A phenylalanine sits among leucines, an isoleucine and a methionine on the helical surface of YesR, a bacterial unsaturated rhamnogalacturonyl hydrolase, with acidic side chains to either side of this greasy patch. The starting design, a 92-residue minibinder, lays two helices across it. Every structure here is computed, and each change in binding is a prediction rather than a measurement.

Target sequence: MGVCSPAVERYLTGVLKNQVDALVSLQAKSGMWHTLVDDPGSYEEASATAGFAYGITKAVNMGILDASYKGAAEKALDAVLGCITEDGIVEQVSYGTPMGRESKDFYKEIPLQPMPYGQALAILFFMEWLNDGGK

Starting binder sequence: SEELEKKKENLKKIKKALKRKIKQLKEMIKIYKKEMKELKKKMDEGGEPSEEDILKFLVVEKEFDKAEEMLEQTKKFLEKVDELMEELDEEE

The predicted pose of the binder on its target:
């Protein structure tokens, strides 16, 4: 956030690039990421996918990552949009799995609980995608 | 074009998610207002308010403020999405 030395900035940028490169290599064919990122046997999860894609998109918009990285974020956009029900709910469990349909009791608890992270995270991702670089 | 139609479809889905979020936030705000009103009444009518009641009120108040801020931001984003959809319709 604040100004740090150029050497520290280069180090932190390098760490970010390494993390993003690893995430891209583990992205599922669907455009999603798994709950256990390096285990393709684990289910795919919308909130984690939206979070990773948000971070990648923001880093590109800030000029930290070049525009080639938006390809992975676009795949994730398509996938997360596919998780949106007719009622506008972003299903939290992997795209196409019926487990998200069993979360009806979740809404009974909303008045006493913070807003679901997955819905909020997806909207943050959409906002960043449409900011000025969605073209 | 195929890309234009994809952009329109994406915006329609995003708009559905935003409208759902706005509805949820409005419902949460109503409930937080009611809870804060009831807690304030309890603390004013009772003898000594408990530490738990005070902490509960502070937590609900913080969540209410966050929900109102989120609602305003979400409404502004919905306006942006509507503007983008209008721009795409003009490109036909």
């Amino acid at each position: 956030m604040g100004v740090c030395s150029p050497a520290v900035e280069r180090y932190l940028t390098g760490v970010l690039k390494n993390q993003v490169d690893a995430l891209v290599s583990l992205q599922a064919k669907s455009g999603m990421w798994h709950t256990l990122v390096d285990d393709p046997g684990s289910y795919e999860e919308a909130s984690a996918t939206a979070g990773f894609a948000y971070g990648i998109t923001k880093a590109v918009n800030m000029g930290i990552l070049d525009a080639s990285y938006k390809g992975a974020a676009e795949k994730a956009l398509d996938a997360v949009l596919g998780c949106i029900t007719e009622d506008g709910i972003v299903e939290q469990v992997s795209y196409g799995t019926p487990m998200g349909r069993e979360s009806k009791d979740f809404y009974k608890e909303i008045p006493l609980q913070p807003m679901p992270y997955g819905q909020a995270l997806a909207i943050l991702f959409f906002m960043e995608w449409l900011n000025d670089g969605g073209k | 074009s195929e890309e234009l139609e994809k952009k329109k479809e994406n915006l329609k889905k995003i708009k559905k998610a935003l409208k759902r979020k706005i509805k949820q936030l409005k419902e949460m705000i109503k409930i937080y207002k009611k809870e804060m009103k009831e807690l304030k009444k309890k603390m004013d009518e009772g003898g000594e308010p408990s530490e738990e009641d005070i902490l509960k009120f502070l937590v609900v108040e913080k969540e209410f403020d966050k929900a109102e801020e989120m609602l305003e931001q979400t409404k502004k984003f919905l306006e942006k999405v509507d503007e983008l959809m209008e721009e795409l319709d003009e490109e036909e």

The binder's first helix runs past the target's E74, D78, L81, F126, I123 and Q119 and the loop holding E86 to I89. Its second helix meets the target's F126, M127 and L130. Each round makes swaps in the best binder so far, the parent, and is judged against it.

Q: What does N10R/Y32T do? On the binder's first helix, N10 rests against the target's L81, while Y32 has no lasting contact.

A: The pair is predicted to boost binding and becomes the parent. R10 lies along the target's E74, L77 and L81 and forms salt bridges with E74 and D78, while T32 stays off the target. Arginine's long stem and charged tip suit leucines bordered by acids, so it is the likelier contributor, though the swaps are not tested separately.

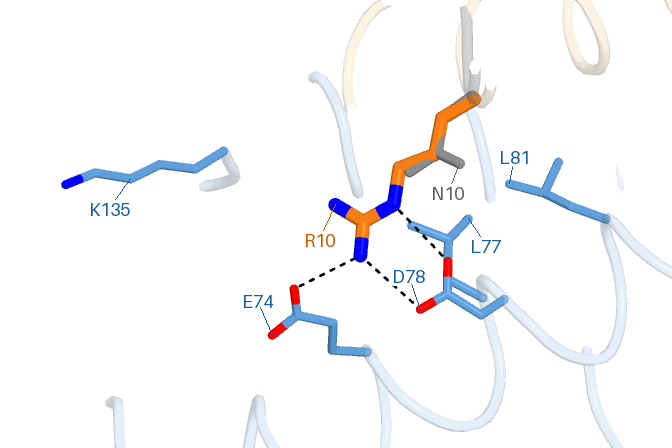
N10R beside target E74, L77, D78, L81 and K135, with the old side chain gray, the new one orange and target residues blue. Each close-up shows one of several predicted models, with close polar atoms joined by dashes; only those that persist from model to model count as bonds in the text.

Q: How does V59E fare, at a second-helix position with no steady hold on the target?

A: Predicted binding is essentially unchanged, and the parent stays. E59 makes no contact either, so the added charge presumably has nothing to act on.

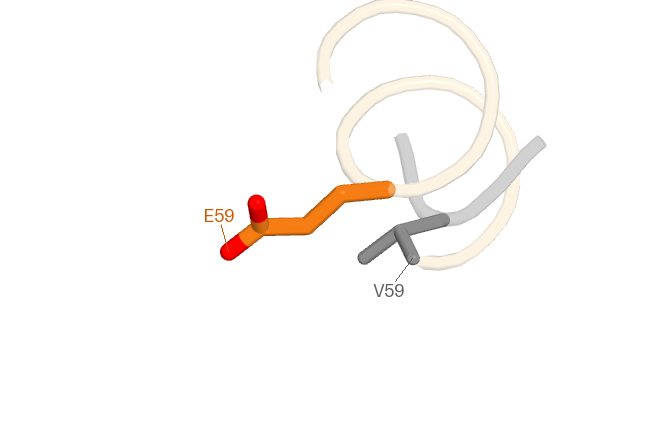
V59E, with no target residue near enough to be drawn.

Q: What about R10Q/I14V/L18Q/K21R, all on the first helix? Besides R10's salt bridges, the parent has I14 on the target's F126, and L18 and K21 on its I123.

A: This variant underperforms badly in silico and is dropped. No reliable bound arrangement emerges, so there are no new contacts to read. Removing a charge, shortening one hydrophobic side chain and making another polar could each hurt, but the blame cannot be divided.

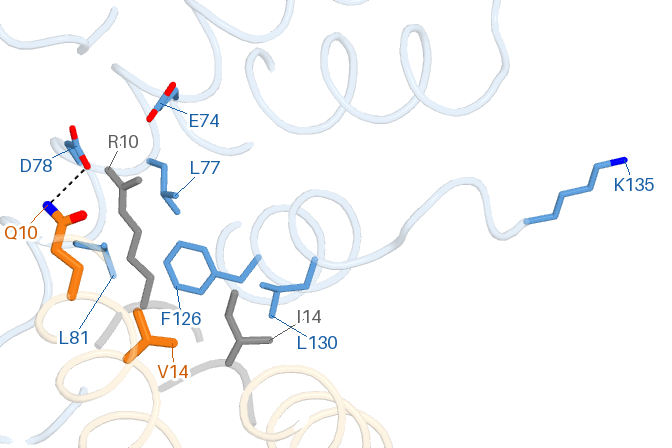
R10Q and I14V with target E74, L77, D78, L81, F126, L130 and K135.

Q: What follows from I14F/F77I? The binder's I14 touches target F126, and its F77, on the second helix, covers target I123, F126, M127 and L130.

A: Trading the ring between helices is predicted to diminish binding, so the parent is retained. F14 takes over the patch that F77 covered, and I77 reaches only M127. The binder's L84 and K80 also lose their packing and backbone hydrogen bond, respectively, to target L130. The relocated ring may seat the second helix less well, though either swap could be responsible.

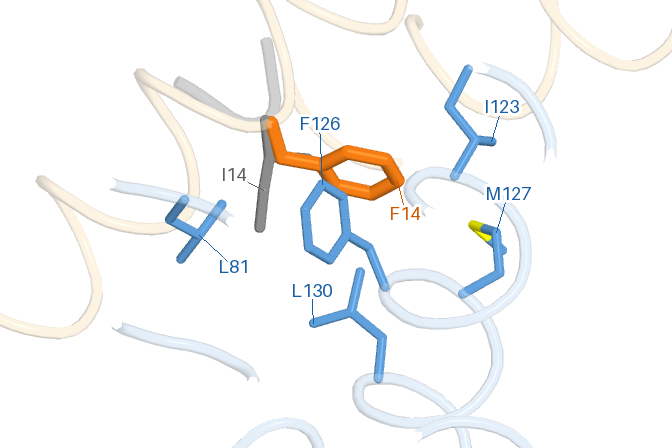
I14F among target L81, I123, F126, M127 and L130.

Q: Does K16R matter, given that the binder's K16 forms a salt bridge with E86 in the target's loop?

A: The variant draws level with the parent in silico and is not adopted. R16 leans on E86 without the salt bridge, which suggests that this particular ion pair contributes little.

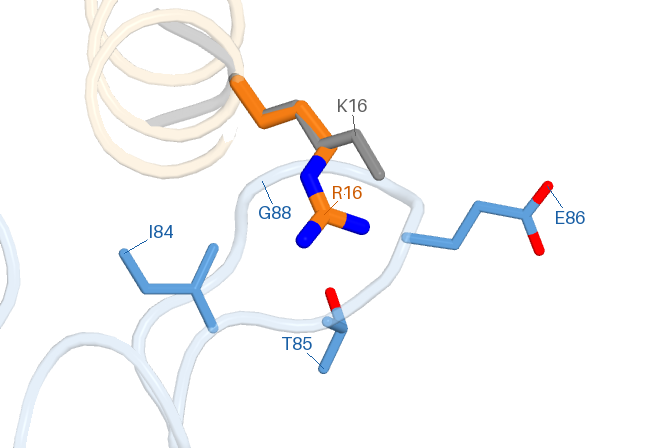
K16R next to target I84, T85, E86 and G88.

Q: How does R10Y/L11R compare? The binder's R10 pairs with target E74 and D78, and its L11 lies against target L130.

A: These swaps are predicted to diminish binding sharply and are discarded. Y10 packs along the target's L77, D78 and L81 and hydrogen-bonds to D78, but cannot form salt bridges. R11 only grazes target L130 and K135. The binder's K21 gains contact with target A120, while K80 loses its hydrogen bond to L130. Losing charge beside the acids and adding it beside a leucine may both be costly.

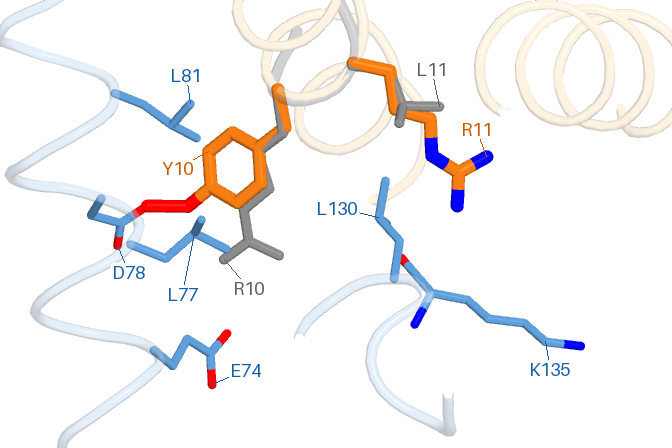
R10Y and L11R with target E74, L77, D78, L81, L130 and K135.

Q: What happens with A17D? The binder's A17, on the first helix, has a backbone hydrogen bond to target Q119.

A: It underperforms by a wide margin in silico, yielding no trustworthy complex, and alanine stays. The position faces largely nonpolar surroundings, where an aspartate would probably shed water without finding a compensating charge.

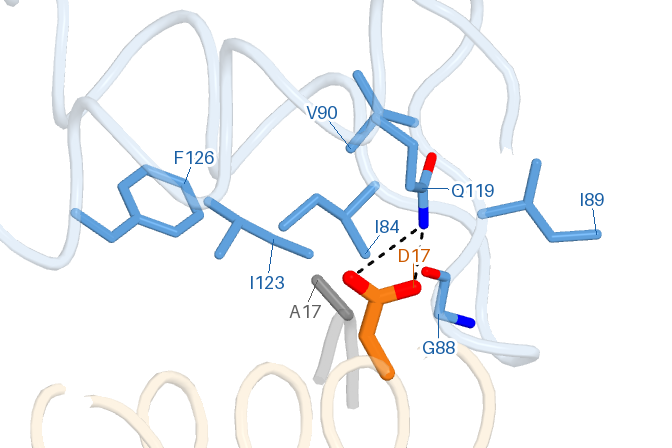
A17D amid target I84, G88, I89, V90, Q119, I123 and F126.

Q: And A17I, which puts a hydrophobic side chain at that same spot beside target Q119?

A: Isoleucine is predicted to diminish binding and is not kept. It packs against the target's I84, Q119, I123 and F126, but the backbone hydrogen bond is gone. Added contacts from binder K16 to target E86 and from R20 to the D87 backbone do not make up for the change. The space seems to suit a small residue, with extra bulk shifting the helix.

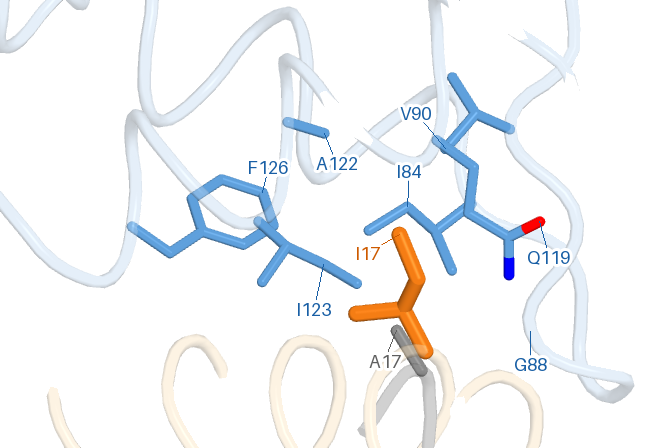
A17I with target I84, G88, V90, Q119, A122, I123 and F126, the old binder laid onto the new pose.

Q: What comes of L18I, where the binder's first-helix leucine sits against target I123?

A: The isomer outperforms the parent in silico and replaces it. I18 only brushes I123, so the contacts do not explain the gain.

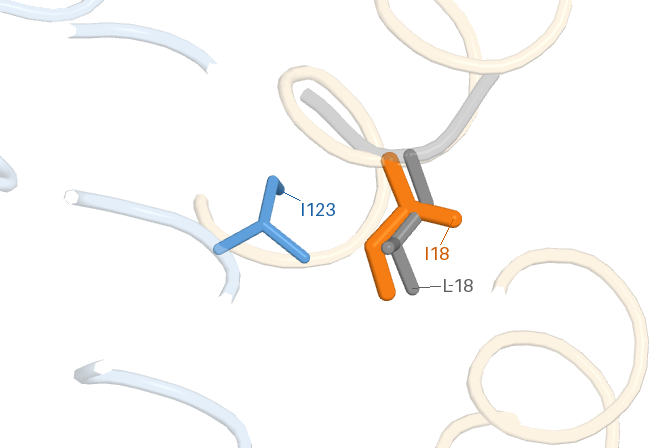
L18I beside target I123.

Q: How does A17E do in place of the alanine whose backbone bonds to target Q119?

A: Glutamate is predicted to diminish binding severely, and the parent stands. E17 touches the target's I89 and F126 without the hydrogen bond, and the binder's R20 loses contact with I89. Taken with aspartate and isoleucine, this suggests that bulk is unwelcome here and negative charge more so.

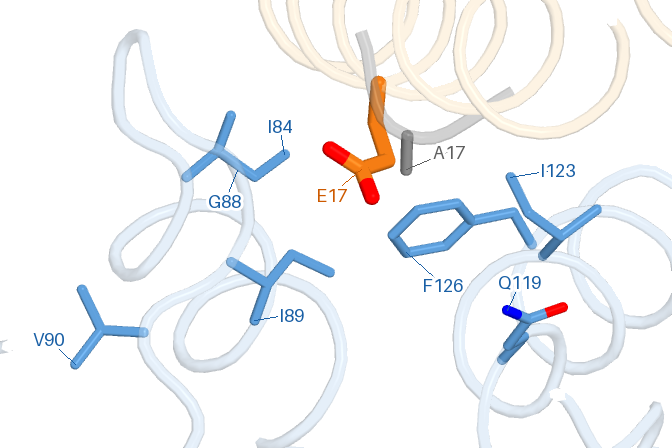
A17E amid target I84, G88, I89, V90, Q119, I123 and F126.

Q: What does K16R/E38K bring? The binder's K16 pairs with target E86, while E38, farther along the first helix, is clear of the target.

A: Predicted binding holds steady, and neither swap is carried forward. R16 touches E86 and hydrogen-bonds to the backbone of target T85, and K38 contacts nothing. Lysine and arginine appear interchangeable beside this loop.

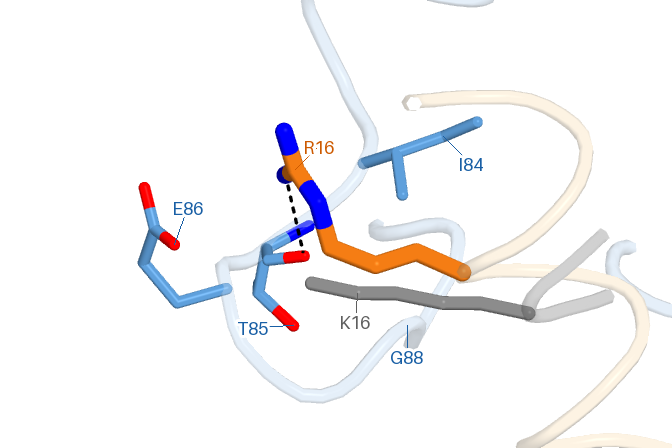
K16R next to target I84, T85, E86 and G88.

Q: What is the effect of K7Y/R20Y/K34E/F77N? The binder's K7 and K34 have no stable contacts, R20 lies on target G88 and I89, and F77 spans the patch around target F126.

A: Together they are predicted to boost binding, making this the new parent. Y7 meets the target's K135, and R10 now packs against K135 and hydrogen-bonds to its backbone. Y20 covers the target's G88, I89 and Q119, and I18 settles onto I123. E34 remains free, and N77 touches only M127. The binder's M28 leaves target M115, and K80 gives up its bond to L130.

A flat ring can lie well over a glycine, and the first helix's added contacts may outweigh what the second surrenders. No single swap can be credited, but the binder evidently can do without F77 in this combination.

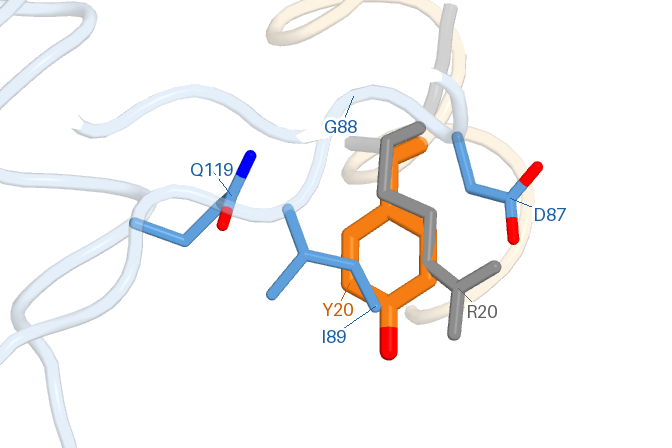
R20Y against target D87, G88, I89 and Q119.

Q: Where does R10K/Y20L lead? The binder's R10 now engages target E74, L77, D78, L81 and K135, and Y20 rests on the loop and Q119.

A: The pair underperforms in silico and is set aside. K10 keeps the salt bridges and L81 but loses L77 and K135, and L20 no longer reaches Q119. The binder's Y7 shifts from K135 to target W129 and L130, and K6 loses its salt bridge to D78. Either smaller side chain may account for the decline.

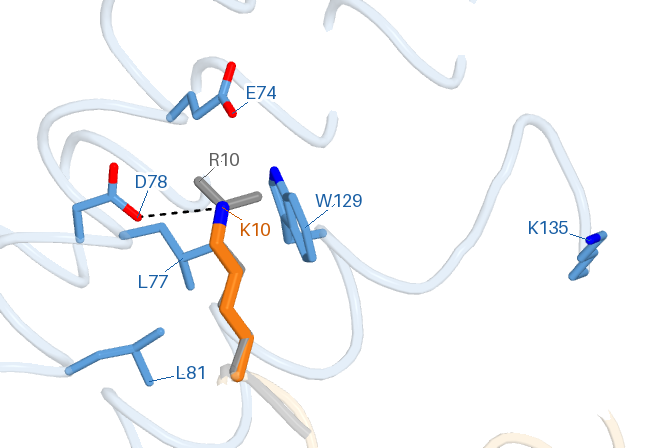
R10K with target E74, L77, D78, L81, W129 and K135.

Q: What about R10V alone, replacing the binder residue that links the target's acids, leucines and K135?

A: Valine is predicted to diminish binding, so arginine remains. V10 touches only target L81, and the binder's Y7 leaves K135 as it and I14 gain contact with L130. This round isolates position 10, and the loss probably reflects the missing reach and charge.

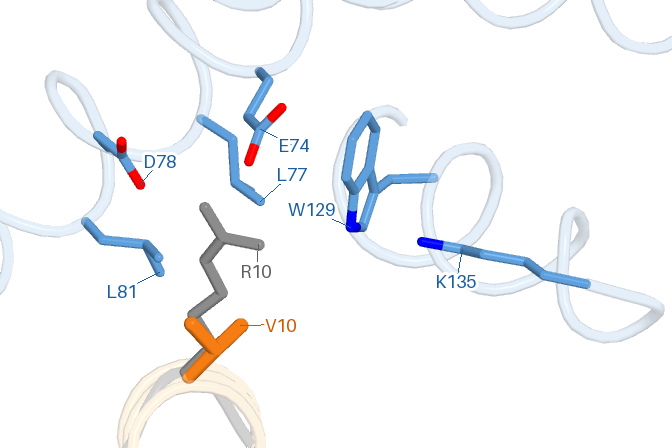
R10V with target E74, L77, D78, L81, W129 and K135.

Q: How does L84F perform, at the second-helix position that leans on target L130?

A: It underperforms the parent in silico and is not taken up. F84 still meets L130, but the binder's Y7 and R10 both let go of target K135. The larger ring may disturb that neighbouring arrangement while gaining no new partner.

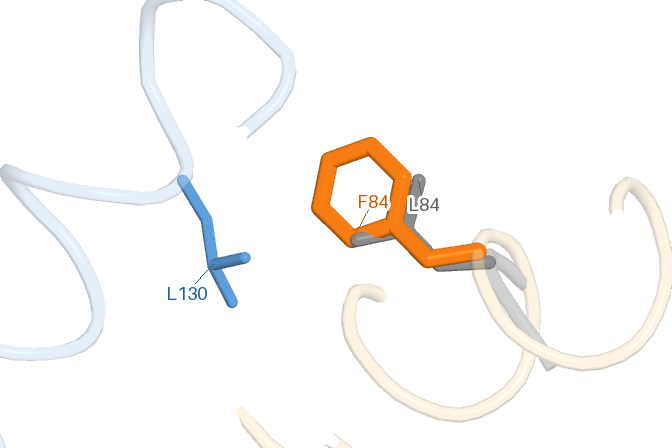
L84F beside target L130.

Q: What results from R10K/K80R? The binder's R10 holds the target's acids, leucines and K135, and K80, on the second helix, touches target M127.

A: The combination is predicted to diminish binding, leaving the parent in place. R80 keeps M127, but K10 retains only D78 and L81. The binder's K6 again loses D78, and Y7 trades K135 for target W129 and L130, with I14 also reaching L130. Both lysine variants carry a second swap, yet their shared losses suggest that charge alone cannot replace arginine's broad tip.

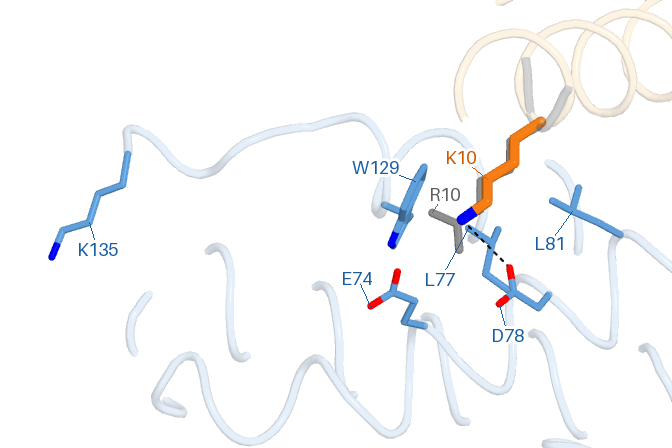
R10K with target E74, L77, D78, L81, W129 and K135.

Q: Does V81I make a difference, where the binder's second-helix valine contacts target M127?

A: It matches the parent in silico, and valine is kept. I81 touches the same methionine, so the extra carbon apparently finds nothing useful to fill.

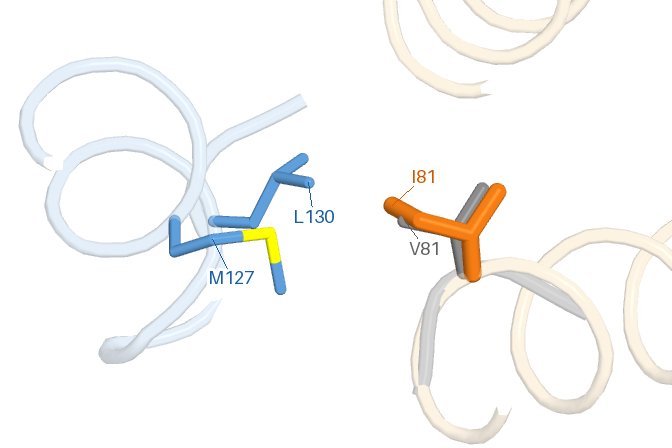
V81I near target M127 and L130.

Q: What does I14M do to the binder's contact with target F126?

A: Predicted binding stays about the same, and the parent is unchanged. The flexible M14 keeps F126 and extends to the target's L77 and L130, a reminder that a wider footprint need not bring a better prediction.

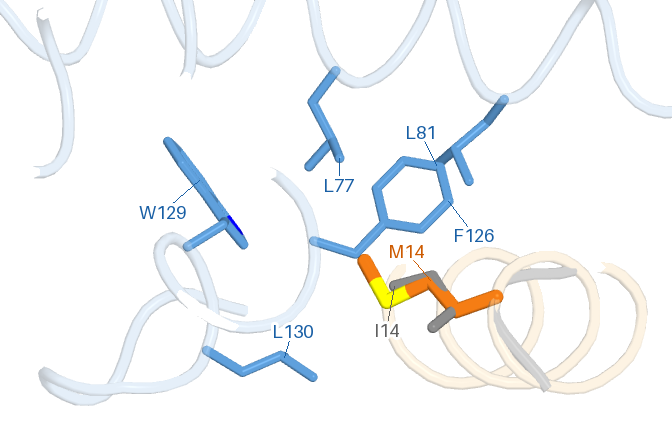
I14M among target L77, L81, F126, W129 and L130.

The best design overall comes from round 12 and carries K7Y/N10R/L18I/R20Y/Y32T/K34E/F77N. It far outperforms the starting binder in silico, with a confidently predicted interface.

Final binder sequence: SEELEKYKERLKKIKKAIKYKIKQLKEMIKITKEEMKELKKKMDEGGEPSEEDILKFLVVEKEFDKAEEMLEQTKKNLEKVDELMEELDEEE

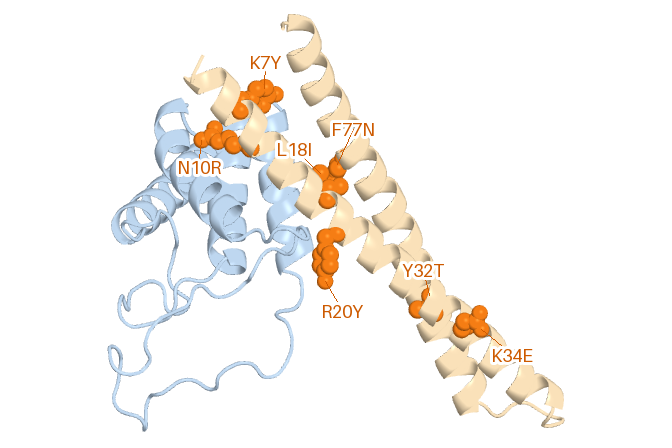
The final complex, with the target pale blue, the binder pale orange and side chains that differ from the start as orange spheres.

The predictions favor a binder that grips this target mainly through its first helix. Position 10 does best as arginine, spanning the target's L77 and L81 to pair with E74 and D78 and reach K135. Position 14 suits isoleucine or methionine against target F126, position 17 a small alanine near Q119, and position 18 isoleucine over leucine beside I123. Tyrosines at binder positions 7 and 20 cover the target's K135 and its G88 and I89 loop, though their support comes from a combined round. On the second helix, leucine at 84 is preferred against target L130, and either valine or isoleucine at 81 serves against M127.

The models argue against bulk and especially acids at binder position 17, a short side chain at 10, and phenylalanine at 84. Less certainly, they disfavor lysine at 10 and a charge at 11, where leucine meets target L130. The swaps tried at binder positions 16, 38 and 59 leave predicted binding much as it was.